Shaping a helical minibinder against a DUF2867 domain

A site that mixes oily side chains with charged groups poses a double problem: a binder must cover the nonpolar surface without stranding polar atoms away from water or a partner. Here the target is a DUF2867 domain-containing protein from Gallaecimonas xiamenensis, whose site combines helices rich in leucine and aromatic residues with more polar strands and loops. All structures and binding changes described are computed predictions, not laboratory observations.

Target sequence: MIVSHSLPEQALLRPYAQSGAYTDCYLMTLPGPVHLAHFVEAFYSSSVFKFERTLLGLALGKKASDQDAAALGRSQVSQFSAWQVEERTDTQLLLRFGDTRSWFMVETAADTSRLYFGSAVLPRKVDVEGKGVFSAGFHLLSGFHHRYSQALLRSALKRLPKVQNA

Starting binder sequence: SLLSSLLIYYFVRYLYMRLYSVYQELVEDYNNNHHDDDDEEQRKQIERARRVLRLLFRLQVRVAPVVEEEAAAARRRRRRRRRR

Here is the predicted structure of the unmutated complex.
Amino acid sequence: MIVSHSLPEQALLRPYAQSGAYTDCYLMTLPGPVHLAHFVEAFYSSSVFKFERTLLGLALGKKASDQDAAALGRSQVSQFSAWQVEERTDTQLLLRFGDTRSWFMVETAADTSRLYFGSAVLPRKVDVEGKGVFSAGFHLLSGFHHRYSQALLRSALKRLPKVQNA
Amino acid sequence: SLLSSLLIYYFVRYLYMRLYSVYQELVEDYNNNHHDDDDEEQRKQIERARRVLRLLFRLQVRVAPVVEEEAAAARRRRRRRRRR
């Protein structure tokens, strides 16, 4: 159901991949029409994300609610907790959180919809060829990041029907 | 179990790395901006983030020896099974 995928040509995340940042991309195909607003709301109000949301929100003094997640999905706000909207289109959302980026894209159709999620991690250093320099600790953590991304997406897909029927 | 300990350890490291990147931005912004009412709120935010970073670091130090011992034991069991 959730598969690793290459970044589409139009992805807002592609400039980061081209600049040497770490990037990934996941694709989910679902029956029926699914719109960006509902996917984003489901992700940021999902049970798995709420643990991260609560801890980081308290640490930074920037709490967020499920209503804030809905507002983010509907393009009503430019900030959600410490996540800032970097760029948005009708079908894509790109958020900034420190050196990381989170990216969403949806291709909506009546029969099936394709939902994309991806991340970027910017390097603190680049080499003489413009390639990002990452620590050994970063590479060990990337395996965990893959598993956590899968858990986040499963949690979001579980939440999605409730968000759509609200 | 070893799997549960590894997941907790890596999740704590994940949170530390994420919070640290925002913390670095906050410190840079604070150092580069004019002093005004926003400076006090930024300073409080930086101090709060520092406290949480210290707690996450301490938690990593407490968990790391247990995870290393469990991983080493698992490797010794796999080597014994192969050598017999």
């Amino acid at each position: 159901m959730i598969v690793s995928h290459s970044l589409p040509e139009q992805a807002l995340l592609r400039p980061y991949a081209q600049s040497g940042a770490y990037t990934d991309c996941y694709l989910m195909t679902l029956p029926g029409p699914v719109h960006l607003a509902h996917f984003v709301e489901a992700f940021y109000s999902s049970s798995v994300f709420k643990f991260e949301r609560t801890l980081l929100g308290l640490a930074l003094g920037k709490k967020a609610s499920d209503q804030d997640a809905a507002a983010l999905g509907r393009s009503q706000v430019s900030q959600f907790s410490a996540w800032q909207v970097e760029e948005r289109t009708d079908t894509q959302l790109l958020l900034r959180f420190g050196d990381t980026r989170s990216w969403f894209m949806v291709e909506t159709a009546a029969d099936t919809s394709r939902l994309y999620f991806g991340s970027a991690v910017l390097p603190r250093k680049v080499d003489v060829e413009g390639k990002g320099v990452f620590s050994a600790g970063f590479h060990l953590l990337s395996g965990f990041h893959h598993r956590y991304s899968q858990a986040l997406l499963r949690s979001a897909l579980k939440r999605l029907p409730k968000v759509q029927n609200a | 179990s070893l799997l549960s300990s590894l997941l907790i350890y890596y999740f704590v490291r994940y949170l530390y790395m994420r919070l640290y990147s925002v913390y670095q931005e906050l410190v840079e912004d604070y150092n580069n901006n004019h002093h005004d009412d926003d400076d006090e709120e930024q300073r409080k935010q930086i101090e709060r983030a520092r406290r949480v970073l210290r707690l996450l670091f301490r938690l990593q130090v407490r968990v790391a020896p247990v995870v290393e011992e469990e991983a080493a034991a698992a490797r010794r069991r796999r080597r014994r099974r192969r050598r017999r």

The binder's first helix runs from the target's aromatic patch (F51, F144, Y148), past E52, to the loop at G98 and D99. Its second helix meets target A59, L60 and G61. Each step makes two substitutions in the baseline, the best design so far, and is compared with it.

We begin with F11K and Q24Y in the first helix, and predicted binding is greatly reduced. Binder F11 sits against target F51, F144 and Y148, while Q24 only grazes target R124. The variant cannot be placed reliably, but putting a charge among those rings is a plausible cost.

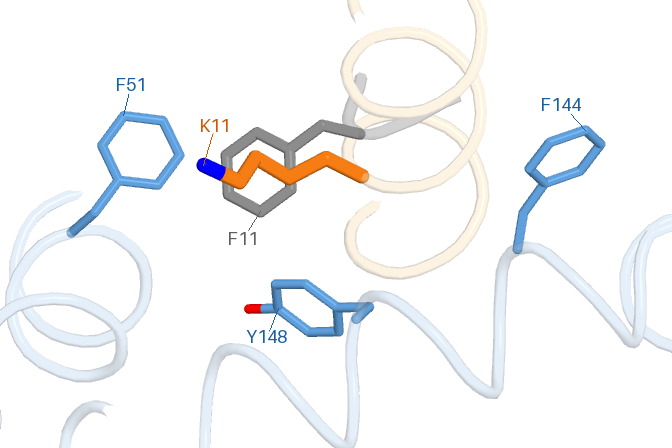
F11K beside target F51, F144 and Y148, with the old side chain gray, the new one orange and target residues blue. Here and below, any dashes link polar atoms that lie close in one sampled model; a bond that most other predictions lack is treated as absent in the text.

With S21K and L26H, the design ranks far lower. The small binder S21 fits against target G98 and D99 and hydrogen-bonds to the D99 backbone, whereas L26 hardly reaches target L60. No dependable complex emerges; lysine may be too long for such a close approach to the loop.

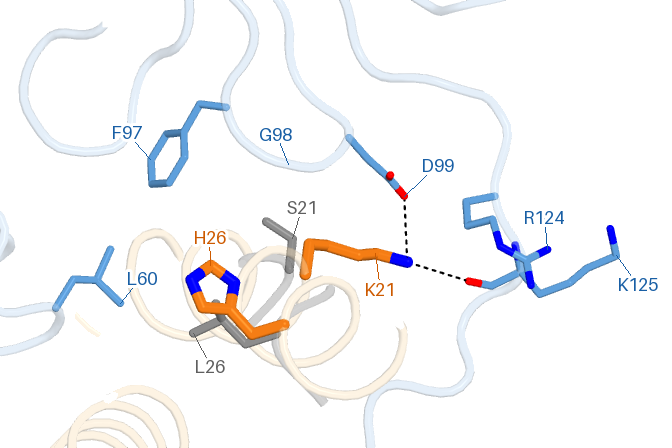
S21K and L26H with target L60, G98, D99 and R124.

The pair Y10N and S21D is expected to reduce affinity. Binder Y10 covers target L141 and F144, but asparagine reaches only F144. D21 keeps the serine's backbone hydrogen bond yet brings a negative charge close to target D99, and binder E25 loses its salt bridge to target R96. Lost coverage and repulsion probably outweigh the contacts gained elsewhere.

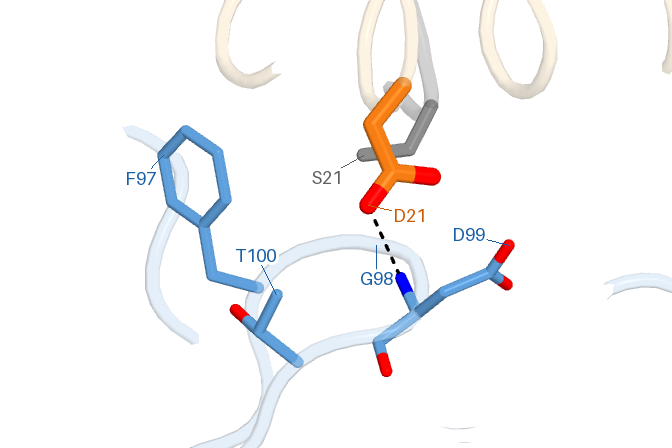
S21D beside target F97, G98, D99 and T100.

Next come L15E and E25R, which sharply reduce predicted binding. Binder L15 rests on target L55; glutamate stays there but also presses against the like-charged target E52. R25 trades a salt bridge with target R96 for one with D99, while binder L19 and V22 both lose target L60. The new ion pair apparently cannot offset the repulsion and looser packing.

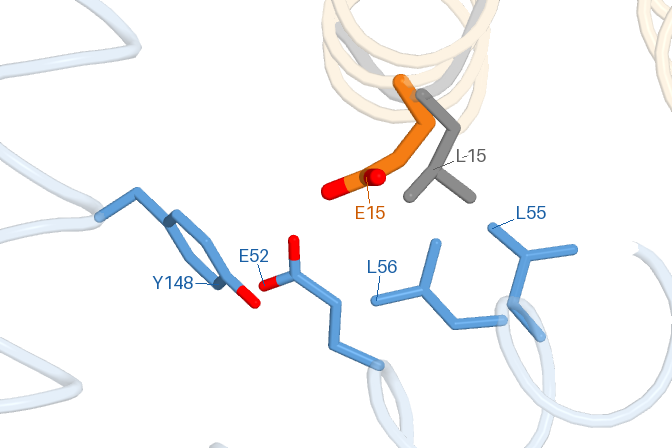
L15E among target E52, L55, L56 and Y148.

Combining R18V with Q45I gives a design that ranks much lower. Binder R18 forms a salt bridge with target E52, lies along F97 and hydrogen-bonds to T100. On the second helix, Q45 hydrogen-bonds to the backbone of target L60. The variant's geometry is uncertain, but neither new side chain can supply these polar bonds.

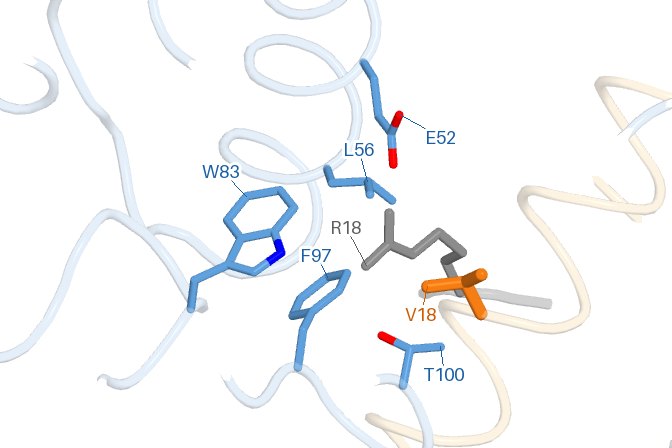
R18V with target E52, W83, F97 and T100.

For R13I and Q45F, predicted binding is greatly reduced. Binder R13 only brushes target G137 and L141, so losing the Q45 hydrogen bond seems the likelier cause. Without a trustworthy structure or separate substitutions, that remains an inference.

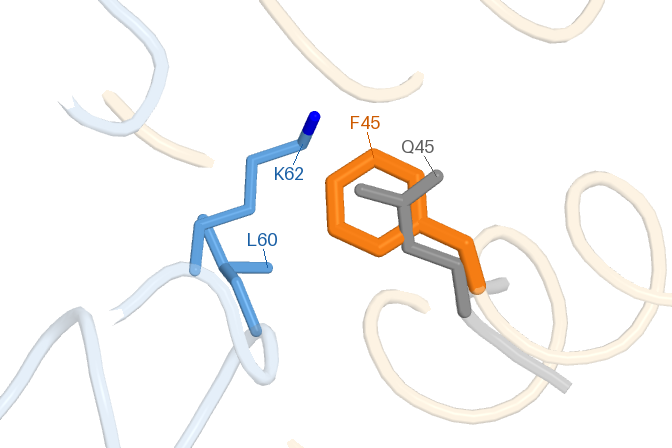
Q45F beside target L60 and K62.

The step to R13V and R18K improves predicted binding. Binder K18 keeps the salt bridge with target E52 and lies against F97 and T100, while V13 just reaches target L141. Binder Y14 now also touches target E52 and hydrogen-bonds to it. Lysine's smaller charged group may leave room for that second partner, though neither substitution is tested alone. Both enter the baseline.

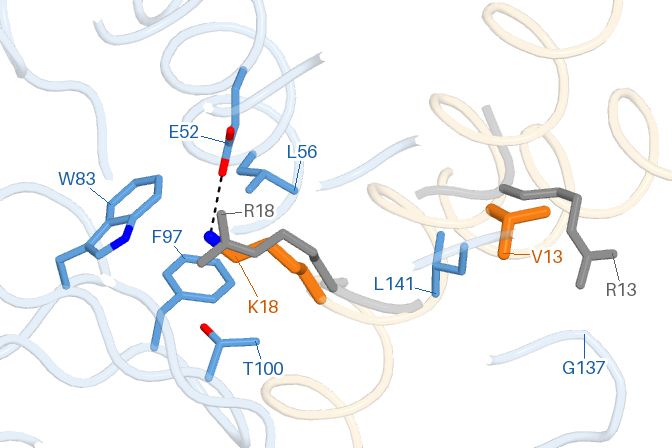
R18K and R13V with target E52, F97, T100, G137 and L141.

On this baseline, Y10E and L19W are expected to reduce affinity severely. Binder Y10 covers target L140, L141 and F144, and L19 nestles against target L56, A59 and L60. The variant has no reliable placement. Charge on the first nonpolar patch, excess bulk on the second, or both could be responsible.

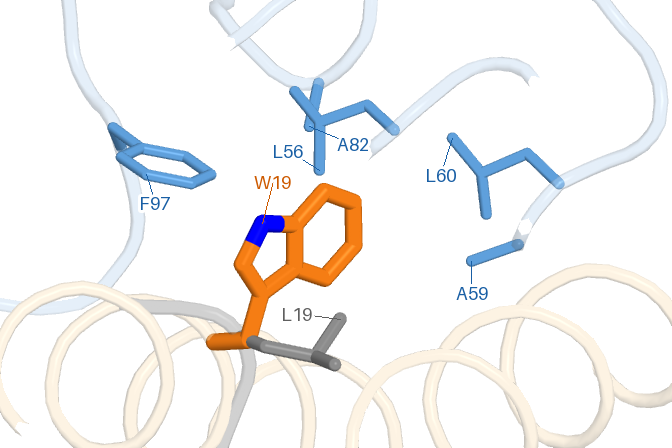
L19W among target L56, A59, L60 and F97.

A design carrying Y14Q and L15D ranks far lower. Binder Y14 links target E52 with the rings of F144 and Y148, and L15 contacts target L55. The new contacts cannot be assigned with confidence, but glutamine removes a ring, and aspartate may repel target E52, as suspected for the earlier glutamate at binder position 15.

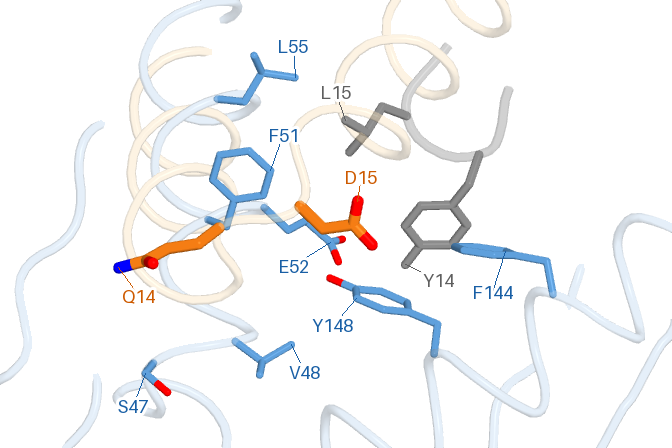
Y14Q and L15D, laid onto the earlier design's pose, with target E52, L55, F144 and Y148.

After Y20H and R48N, predicted binding is essentially unchanged. Binder position 20 gives up a marginal contact with target R124. Position 48 exchanges packing against target A59 for hydrogen bonding to the backbone of L58 and A59. The trade looks roughly even, and the baseline stays.

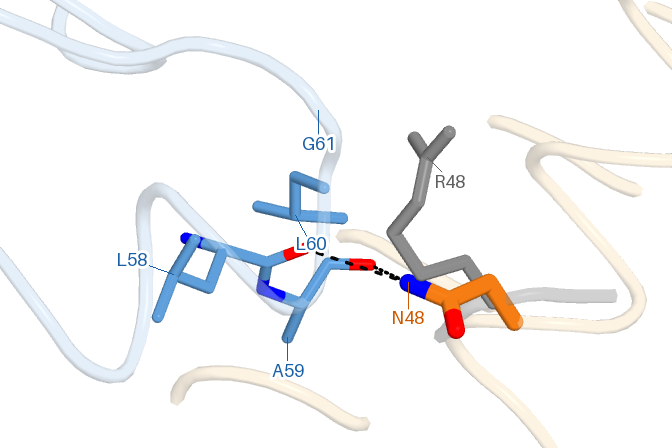
R48N beside target L58, A59, L60 and G61.

Introducing Y10I and Q45Y reduces predicted binding. Binder I10 retains target L140 and F144 but not L141, and Y45 merely skims target L60, G61 and K62, without glutamine's hydrogen bond. The binder shifts, gaining contacts near target G137 while losing packing on L55 and L56 and the backbone bond between binder A49 and target A59. Nonpolar character alone seems insufficient to preserve the fit.

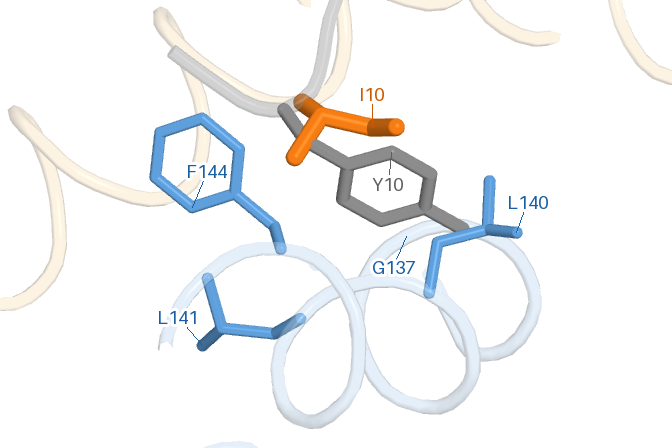
Y10I with target G137, L140, L141 and F144.

With Y20D and R78E, the design ranks about level with the baseline. Binder D20 turns a glancing contact with target R124 into a salt bridge, and position 78 has no lasting target contact either way. An ion pair at the interface's edge may barely repay the water it displaces. Neither substitution is kept.

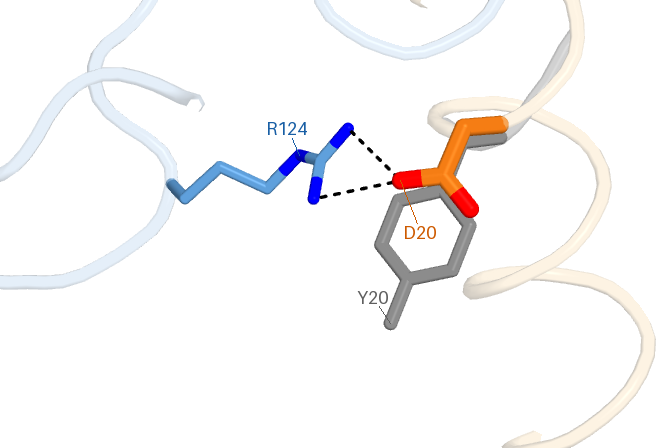
Y20D beside target R124.

Together, Y10K and A49G are expected to reduce affinity greatly. Binder K10 keeps target F144 and hydrogen-bonds to the S142 backbone, but leaves L140 and L141. Binder G49 loses the backbone bond to target A59, and L15 loses target L55. Poorer nonpolar coverage and glycine's tendency to loosen helices could both contribute.

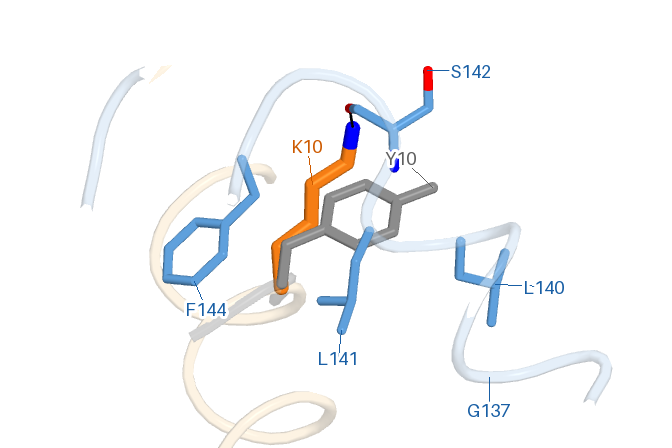
Y10K with target L140, L141, S142 and F144.

The substitutions L19I and Q45Y rank the design lower. Binder I19 keeps target L56 and A59 but loses L60, while Y45 leans on target G61 instead of bonding to L60. As in the other Q45Y step, binder A49 loses its backbone bond and L15 leaves target L55. The repetition casts suspicion on tyrosine without clearing isoleucine.

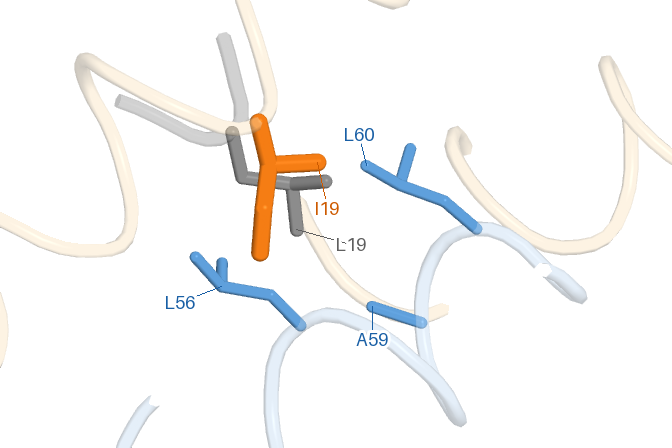
L19I among target L56, A59 and L60.

In the second helix, V52F and V63L are expected to enhance affinity. Binder V52 touches only target A59, whereas phenylalanine spans L58 and A59. Position 63 makes no steady contact before or after, and binder L19 loses target L56. The ring's wider coverage is a plausible explanation, although an indirect effect of L63 cannot be excluded. Both substitutions join the baseline.

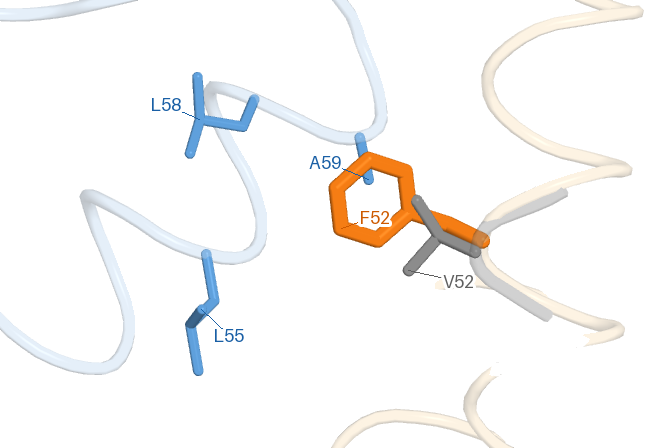
V52F beside target L55, L58 and A59.

Making L7I and Y14H leaves predicted binding about the same. Binder position 7 remains at the fringe of target F144. H14 preserves tyrosine's hydrogen bond to target E52 and its contacts with F144 and Y148, suggesting that another polar ring can serve here. The baseline is retained.

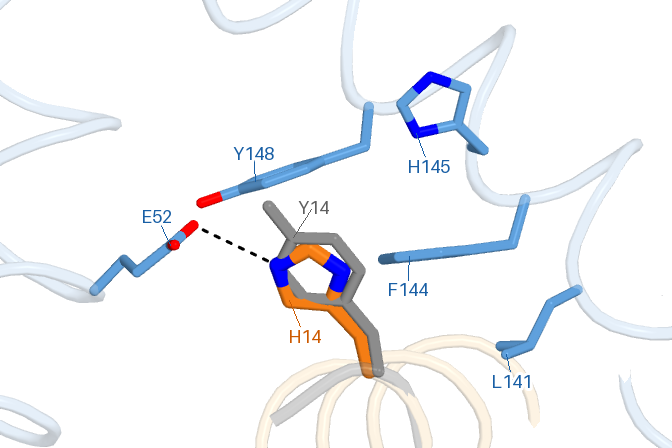
Y14H with target E52, F144, H145 and Y148.

The best design overall carries R13V, R18K, V52F and V63L. It ranks far higher than the start, and its interface is modelled with confidence.

Final binder sequence: SLLSSLLIYYFVVYLYMKLYSVYQELVEDYNNNHHDDDDEEQRKQIERARRFLRLLFRLQVRLAPVVEEEAAAARRRRRRRRRR

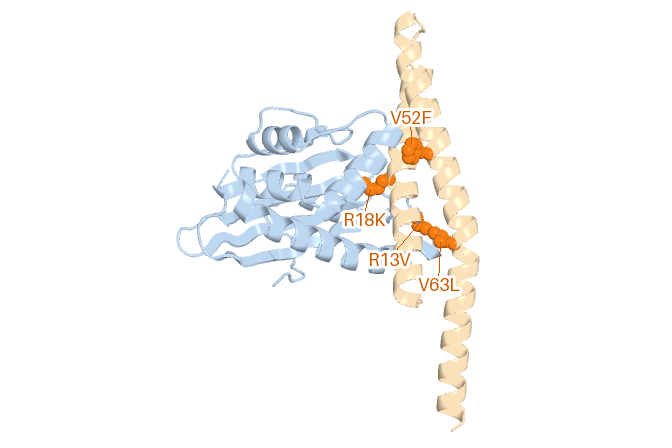
The whole final complex, with the target pale blue, the binder pale orange and the side chains changed by R13V, R18K, V52F and V63L as orange spheres.

Because the substitutions come in pairs, the preferences of single positions are inferred. The predictions favor aromatic side chains at binder positions 10 and 11, over the patch around target F144, and a hydrogen-bonding ring, tyrosine or histidine, at 14. They favor a positive charge at 18 to pair with target E52, with lysine accompanied by valine at 13 in the best design. Leucines at 15 and 19 and valine at 22 cover the target's leucine-rich helix, and a small, neutral serine at 21 fits the loop at target D99.

On the binder's second helix, the favored arrangement has glutamine at 45 and alanine at 49 bonding to the target backbone, and phenylalanine at 52 over target L58 and A59. Binder positions 7, 20, 48 and 78 appear tolerant of the changes tried. The predictions argue against charges at 10 and 11, acids facing target E52 or D99, extra bulk at 19 or 21, and substitutions that give up the polar bonds at 18, 45 and 49.